# Mutating a nanobody against AF_1994

The target is AF_1994, an uncharacterized protein from Archaeoglobus fulgidus: SVTVGHTTVYYTNVPDAKAEVLAGYLQEEFGFTSDTDILLSMSGNEYEVRIPSSYSSPSEVEESFKVYFALLASRVSEEVFFGSPVKLVLVTHQNDELFAVKNQYSFEKAGRVFVYFKGVDREQAFNLANYLESLVGENYDWDVIFEQSEGVYHVVPFVGINDASELTPEMENSYQSMATELEDVLGGDVVVHLVNFEGYEVAAFEG

The starting binder is a 120-residue nanobody: QGQLVESGGGLVQPGGSLRLSCADAGFTFSSYYMAWYRQAPGKERELVARITSGDSTNYADFVKGRFTISRDNAKSTLYLQMNSLKPEDTAMYYCARVRYSGSSFGYDYWGQGTRVTVSA

Here is the predicted structure of the unmutated complex.
Amino acid sequence: SVTVGHTTVYYTNVPDAKAEVLAGYLQEEFGFTSDTDILLSMSGNEYEVRIPSSYSSPSEVEESFKVYFALLASRVSEEVFFGSPVKLVLVTHQNDELFAVKNQYSFEKAGRVFVYFKGVDREQAFNLANYLESLVGENYDWDVIFEQSEGVYHVVPFVGINDASELTPEMENSYQSMATELEDVLGGDVVVHLVNFEGYEVAAFEG
Amino acid sequence: QGQLVESGGGLVQPGGSLRLSCADAGFTFSSYYMAWYRQAPGKERELVARITSGDSTNYADFVKGRFTISRDNAKSTLYLQMNSLKPEDTAMYYCARVRYSGSSFGYDYWGQGTRVTVSA
């Protein structure tokens, strides 16, 4: 096993250095203040990371936490395992499975703007992250999904409103301006899709 | 120094009122809920109130009806109006940028807090 702060990783078929990086990453991510035991294994080419929680049953896990956990799987894949397949498993303290996700995206960042991308190249994801960071600054937390389909770039920022009825004219103007500017940044047609923290689209803006 | 700065705390008698304020310099693109949390000595931090970027509000059961969360977008400021204060409301009060159900597993961005003391 390896320990960083309150995070101990017990591992099989994984190099010591990877287990240590994982321990450090999860300690920083979750800020555990009580001793926490993480199980790490590799089967085939997939890493499995089992993370204990105080939840007692699957129905207790909030939909927004499931969205967060899915994004985290992509970050762990890229930041710890160099893009390798990762399965994150949320478990009880008795190691009973509550919820599992696999990484679905590659990952880039600028400051605390996090871009989860698929179907676009890494340079474009990096350009998007830098553009957004230039608007909000290095200490602004922002998760954004970035995909391309049928010749159109889809930029999907998570936003702090519940549904479309909460959109203000100021928000509409700001995101319309963003959609327009991103066509120059990315070099093509852009749609900006606002999603709430449960993953539901609340608005869209064509560049 | 963080971008969130709380103020307005102090000593007040039971039944009194206080208005807490929080300046948030990074308020450009509606990417957060904003919230007030509190922590009494020896107790866990707990949600007091949360507001969306569209002004939808949510209150913890213990404060509903006595406290009002609001925001002023022109001043980039979050408020908590606290009325009918009780000794049980004594705590450090923190404003926060919140995502993902308020889970402590993700990033939450906190101010330094402002102390509220309600004593006879």
């Amino acid at each position: 096993s390896v320990t960083v702060g309150h995070t101990t990783v017990y591992y099989t078929n994984v190099p010591d250095a990877k287990a240590e990086v994982l321990a450090g990453y999860l300690q920083e991510e979750f800020g555990f203040t009580s001793d926490t035991d993480i199980l790490l294994s590799m089967s085939g080419n997939e890493y499995e990371v089992r993370i204990p929680s105080s939840y007692s049953s699957p129905s207790e896990v909030e939909e927004s936490f499931k969205v967060y956990f899915a994004l985290l799987a992509s970050r762990v894949s890229e930041e710890v395992f160099f893009g390798s397949p990762v399965k994150l498993v949320l478990v009880t303290h008795q190691n009973d499975e509550l919820f599992a996700v696999k990484n679905q995206y590659s990952f880039e960042k600028a400051g605390r703007v996090f871009v989860y991308f698929k179907g676009v190249d890494r340079e474009q994801a990096f350009n998007l992250a830098n553009y957004l960071e230039s608007l909000v600054g290095e200490n602004y937390d922002w998760d954004v999904i970035f995909e391309q389909s049928e010749g159109v770039y889809h930029v999907v920022p998570f936003v702090g409103i519940n549904d479309a009825s909460e959109l203000t004219p100021e928000m509409e103007n700001s995101y319309q301006s963003m959609a327009t500017e991103l066509e120059d940044v990315l070099g093509g047609d852009v749609v900006v899709h606002l999603v709430n923290f449960e993953g539901y689209e609340v608005a869209a803006f064509e560049g | 120094q963080g971008q969130l700065v709380e103020s307005g705390g102090g000593l007040v008698q039971p039944g009194g009122s206080l208005r807490l304020s929080c300046a948030d310099a990074g308020f450009t693109f509606s990417s957060y809920y904003m919230a007030w949390y509190r922590q009494a000595p020896g107790k866990e931090r707990e949600l007091v109130a949360r507001i969306t970027s569209g002004d939808s509000t949510n209150y913890a059961d213990f404060v509903k009806g006595r406290f009002t969360i609001s925001r002023d977008n022109a001043k980039s400021t979050l408020y908590l109006q606290m009325n009918s204060l009780k000794p049980e409301d004594t705590a450090m009060y923190y404003c926060a940028r919140v995502r993902y159900s308020g889970s402590s597993f993700g990033y939450d961005y906190w101010g330094q807090g402002t102390r509220v003391t309600v004593s006879a």

Residues are numbered sequentially along each chain, not by an antibody scheme. At the start, F29 in the binder's CDR1 loop occupies a largely hydrophobic pocket on the target. CDR2 hydrogen-bonds to target G160 and E166, while CDR3 meets target D143 and the aromatics F30, F65, Y68 and F197. Every structure and effect on binding here comes from computational prediction, not measurement.

## S30L and Y100V

Q: Would this variant be predicted to bind better or worse than the starting design?

A: Far worse, with no reliable placement on the target. Binder S30 in CDR1 ordinarily makes a backbone hydrogen bond with target G160, and Y100 in CDR3 lies against target Y68 and F197 while bonding to D143. Leucine may crowd the first site, and valine lacks tyrosine's ring and hydroxyl, so either could be responsible.

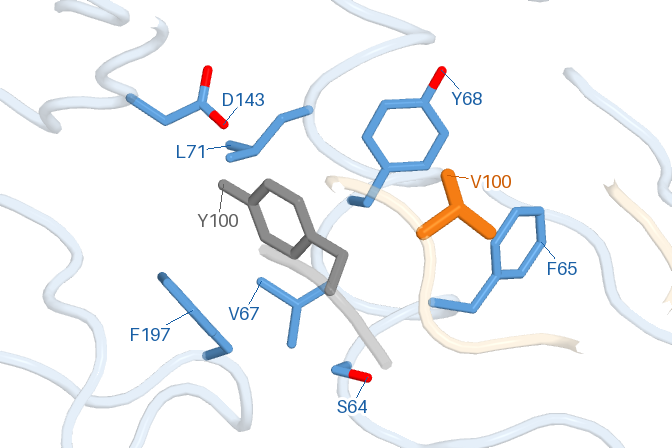
Y100V near target Y68, D143 and F197, with the old side chain gray, the new one orange and target residues blue. Only one of the repeated predictions is pictured each time, with dashes for its possible hydrogen bonds; the description keeps to bonds found in a majority of the models.

## F27S and V98I

Q: What would you expect these mutations to do to binding, if anything?

A: Probably weaken it, though the prediction is uncertain. In CDR1, S27 touches target Y140, whereas F27 has no steady partner. In CDR3, I98 gives up valine's faint contact with target F197, and binder Y109 leaves target R112. These small shifts do not clearly explain a decline.

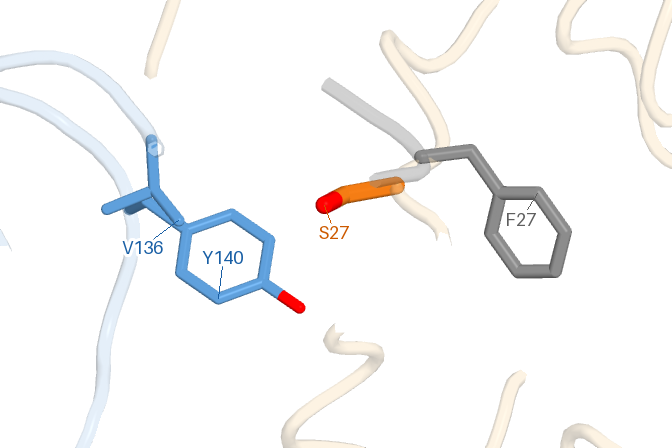
F27S beside target V136 and Y140.

## F27S and Y33W

Q: Which better describes this variant in the model: a stronger binder than the starting design, or a weaker one?

A: A far weaker one, lacking a dependable modelled position. Binder Y33 in CDR1 normally rests on target G160 and F197 and hydrogen-bonds to N162. Tryptophan is bulkier and has no hydroxyl, which may spoil that fit, although its effect is not isolated.

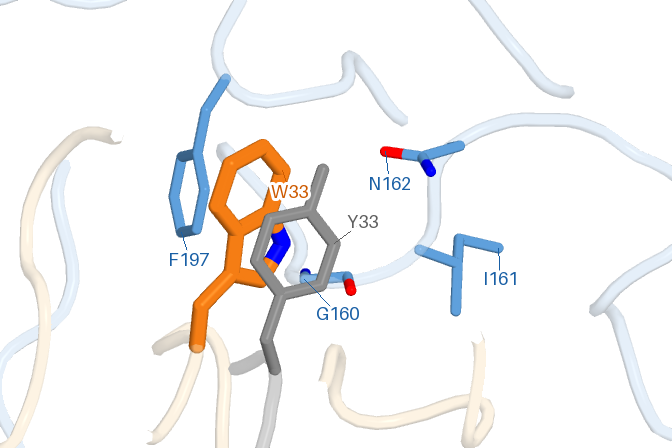
Y33W with target G160, I161, N162 and F197.

## F27S and Y107T

Q: Does this pair help or hurt predicted binding?

A: Neither, so the starting design stays. Binder S27 again meets target Y140. In CDR3, T107 only grazes target Y68, replacing tyrosine's contact with target F114, and binder R97 and Y109 lose their links to target N139 and R112. These contacts may matter little, or the gain may offset them.

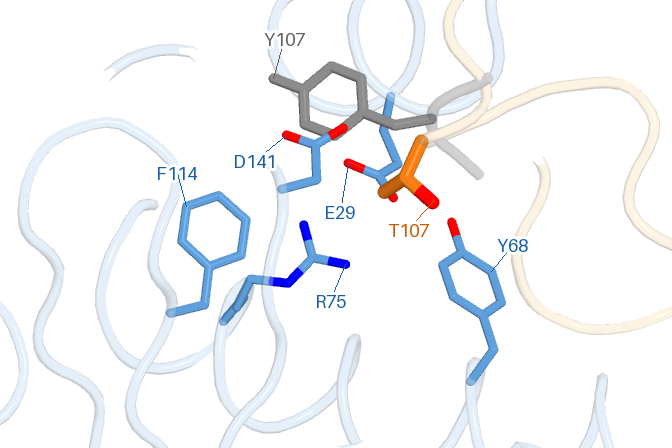
Y107T with target residues including Y68 and F114.

## F27S and F29W

Q: Would this variant be expected to bind better or worse than the starting design?

A: Better, and both mutations are carried forward. Binder W29 keeps phenylalanine's contacts with target L135, V136, W142, S174, Y175 and M178, including the backbone hydrogen bond to Y175. Binder S27 adds target Y140, while R97 and Y109 again lose their partners. The larger ring may fill the pocket more fully, but the gain belongs to the pair.

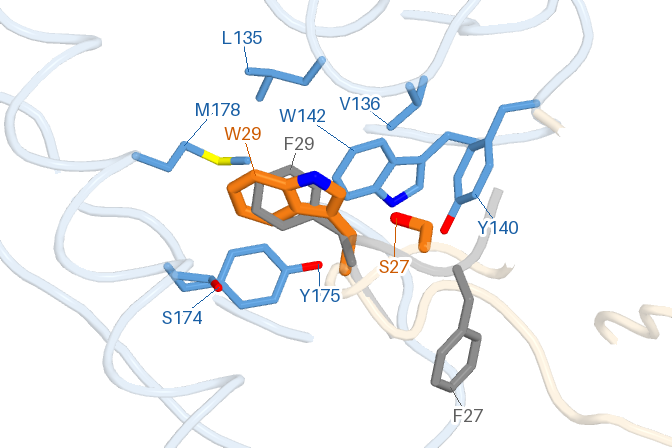
F29W and F27S among target residues including Y140, W142 and Y175.

## W29F and T52S

Q: What effect, if any, would you expect on binding strength?

A: A large predicted drop from the best design so far, with no convincing complex. In CDR2, T52 hydrogen-bonds to target E166; serine keeps the hydroxyl but loses a methyl group that may orient it. Binder position 29 merely regains its original pocket residue, so the contacts do not explain so steep a fall.

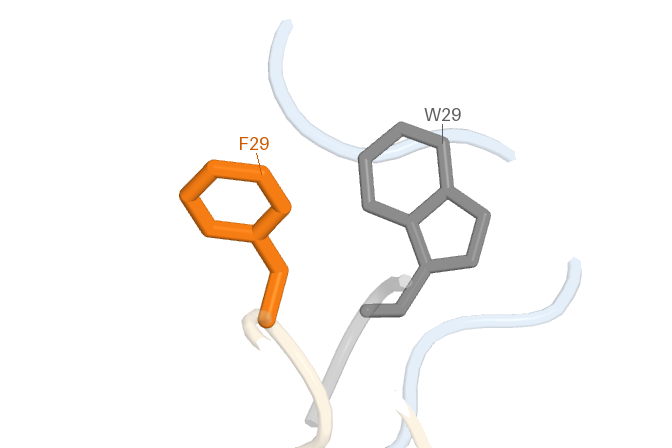
W29F, with the old binder laid onto the new pose and no target residue near enough to draw.

## T28P, G102S and S104R

Q: Is this variant predicted to be a stronger binder than the best design so far, or a weaker one?

A: A stronger one, and all three mutations are kept. In CDR3, two positions without steady partners now engage the target. S102 hydrogen-bonds to target Y55 and touches F65, while R104 lies along target S54 and Y55, bonds to S54 and forms a salt bridge with E60. Between them, binder S103 gains hydrogen bonds to target E62.

In CDR1, P28 firms up a marginal contact with target E170, and S27 bonds to target Y140. Hydrogen-bond donors and a positive charge plausibly suit the acidic patch facing CDR3, though no single mutation can take the credit.

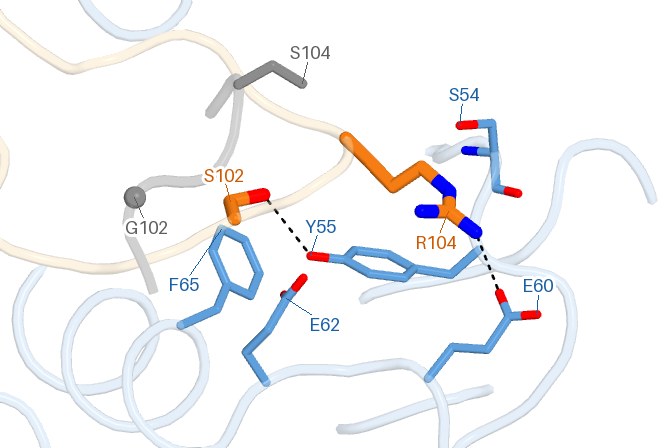
S104R and G102S near target S54, Y55, E60, E62 and F65, with the old binder laid onto the new pose.

## W29F, S101P, S102A and R104T

Q: Do these mutations help or hurt predicted binding?

A: They hurt greatly, leaving no trustworthy bound arrangement. Alanine cannot make binder S102's hydrogen bond to target Y55, and threonine lacks the reach and charge that R104 offers target E60. Those losses are a plausible cause, but the simultaneous changes at binder positions 29 and 101 prevent a firm assignment.

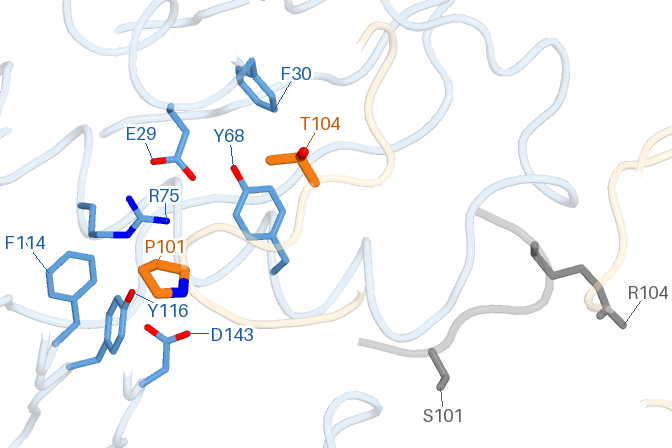
S101P and R104T with target residues including F30, Y68 and D143, the old binder laid onto the new pose.

## W29F, S101P and G106T

Q: Would this variant be predicted to bind better or worse than the best design so far?

A: Better, so all three are carried forward. Binder F29 reaches the same pocket residues as tryptophan. In CDR3, P101 retains the backbone hydrogen bond to target S64 and adds contact with F197, while T106, much like glycine, only brushes the target at E29 and F30. Binder Y100 gains target L71 and binder Y107 gains target F30, although S27 loses its hydrogen bond.

Proline may stiffen CDR3 in a useful shape. Since W29F and S101P are tolerated here, suspicion for the previous variant's failure shifts toward S102A and R104T.

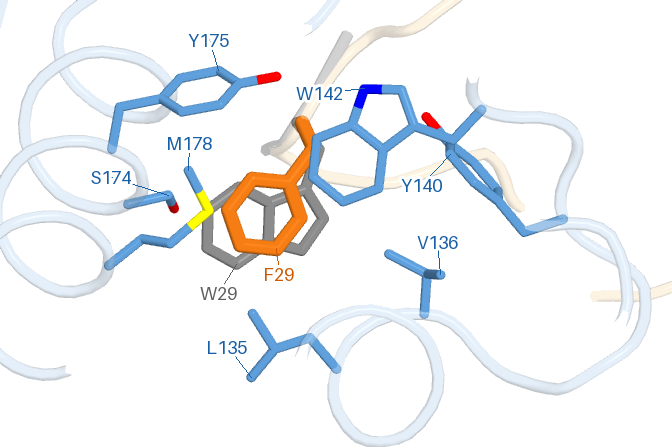
W29F among target residues including L135, W142, Y175 and M178.

## S31W

Q: What would you expect this mutation to do to binding, if anything?

A: Weaken it, according to the prediction. Binder S31 in CDR1 hydrogen-bonds to target Y140 and the backbone of D141. Tryptophan touches target V136 and W142 but makes none of those bonds, and binder F29 loses target L135 and W142. Despite new contacts elsewhere, the big ring appears to disturb its neighbor's seat in the pocket.

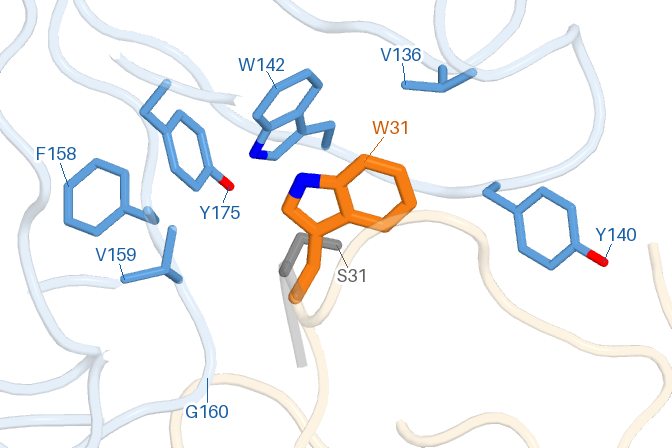
S31W with target residues including V136, Y140 and W142.

## P28T, S102G and T106G

Q: Which describes this variant's predicted binding: stronger than the best design so far, or weaker?

A: Far weaker, with no credible docked position. The reversions remove the binder's proline against target E170 and S174, its serine bonded to target Y55, and a threonine that hardly touches anything. Losing a proline and adding two glycines may also loosen both loops.

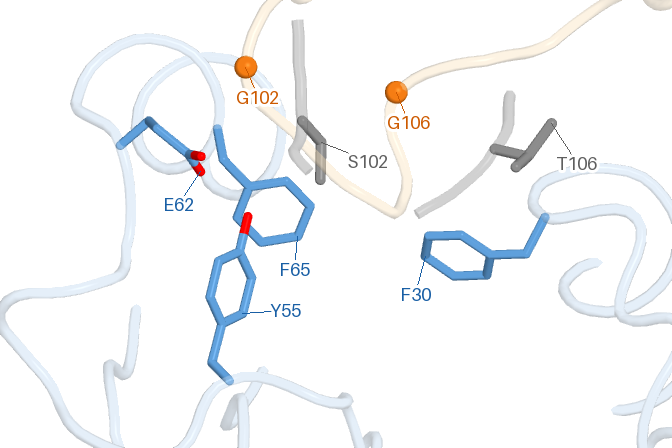
S102G and T106G with target F30, Y55, E62 and F65.

## S27D, S103N and Y107T

Q: Does this combination help or hurt modelled binding?

A: Neither, and it is not kept. Binder D27 hydrogen-bonds to target Y140, and N103 preserves serine's bonds to target E62, as its amide can also donate hydrogen. T107 gives up tyrosine's packing against target F30, F65 and Y68, suggesting that this ring is dispensable or that new CDR1 contacts compensate.

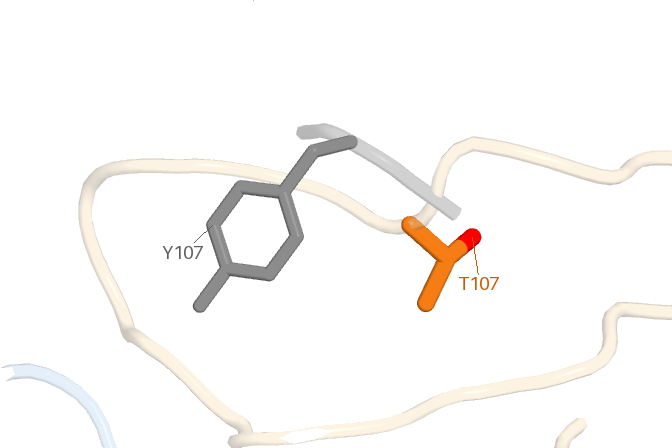
Y107T, with the old binder laid onto the new pose and no target residue within drawing distance.

## S103F

Q: Would this variant be expected to bind better or worse than the best design so far?

A: Worse. Binder F103 keeps the backbone hydrogen bond to target E62 but replaces serine's side-chain bond with a nonpolar ring, probably a poor partner for a carboxylate. Binder P28 also loses target E170.

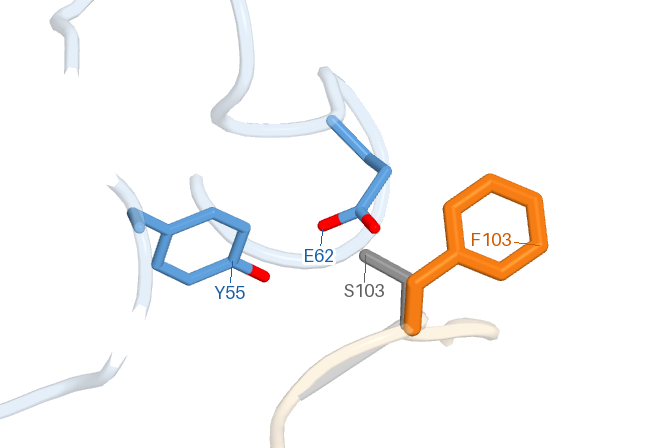
S103F beside target Y55 and E62.

## S27D, S103D and Y107T

Q: What change in binding strength, if any, would you expect?

A: Essentially none is predicted, and the mutations are not kept. Binder D103 holds the backbone bond to target E62 but puts a like charge beside it. Meanwhile, binder D27, P28 and F29 make new bonds or contacts with target Y140, and T107 touches target F30 and Y68. The CDR1 gains may mask a cost, or binder position 103 may need a small polar residue more than a particular hydrogen bond.

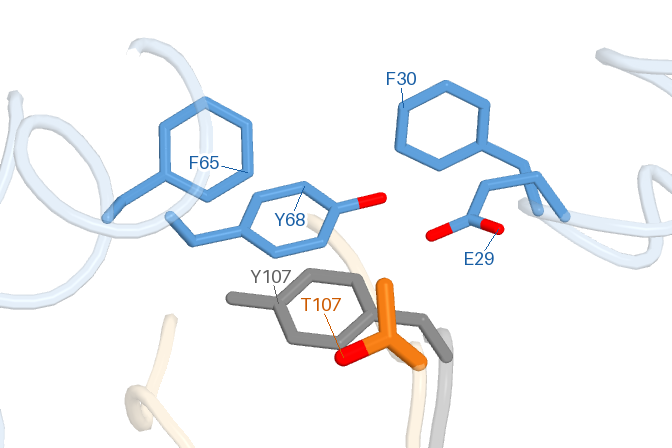
Y107T with target E29, F30, F65 and Y68.

## The design with F27S, T28P, S101P, G102S, S104R and G106T

The best design overall comes from the W29F, S101P and G106T variant and is predicted to bind far better than the start.

Its sequence is: QGQLVESGGGLVQPGGSLRLSCADAGSPFSSYYMAWYRQAPGKERELVARITSGDSTNYADFVKGRFTISRDNAKSTLYLQMNSLKPEDTAMYYCARVRYPSSRFTYDYWGQGTRVTVSA

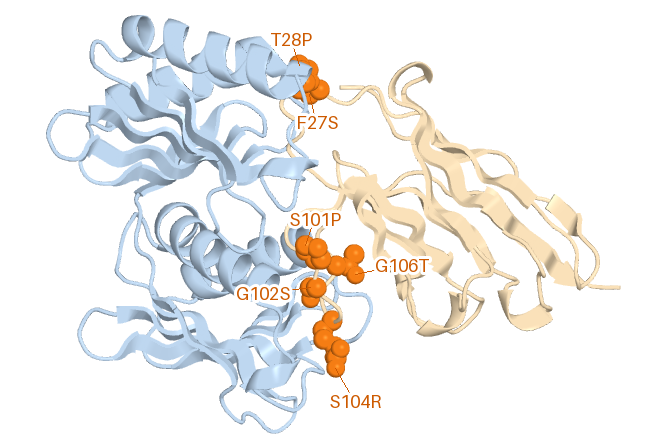
The final complex, with the target pale blue, the binder pale orange and side chains that differ from the start as orange spheres.

## What this target wants

In CDR1, the predictions favor an aromatic at binder position 29, either phenylalanine or tryptophan, in the pocket around target W142 and Y175. They favor small, hydrogen-bonding S31 nearby. Binder S30, Y33, T52 and Y100 also look worth keeping, for target G160, N162, E166 and D143 respectively, though each is only changed alongside another mutation.

In CDR3, the predictions favor a polar stretch: S102 for target Y55, a small polar residue at 103 for target E62, and R104 for target S54 and E60. Around it, binder R99 pairs with target D143, and Y100 and F105 cover hydrophobic surface. Prolines at binder positions 28 and 101 accompany gains, while 27 and 107 appear tolerant.

The predictions disfavor bulky rings at binder positions 31 and 103, and combinations that enlarge Y33, shrink Y100 or strip away the polar contacts of S102 and R104.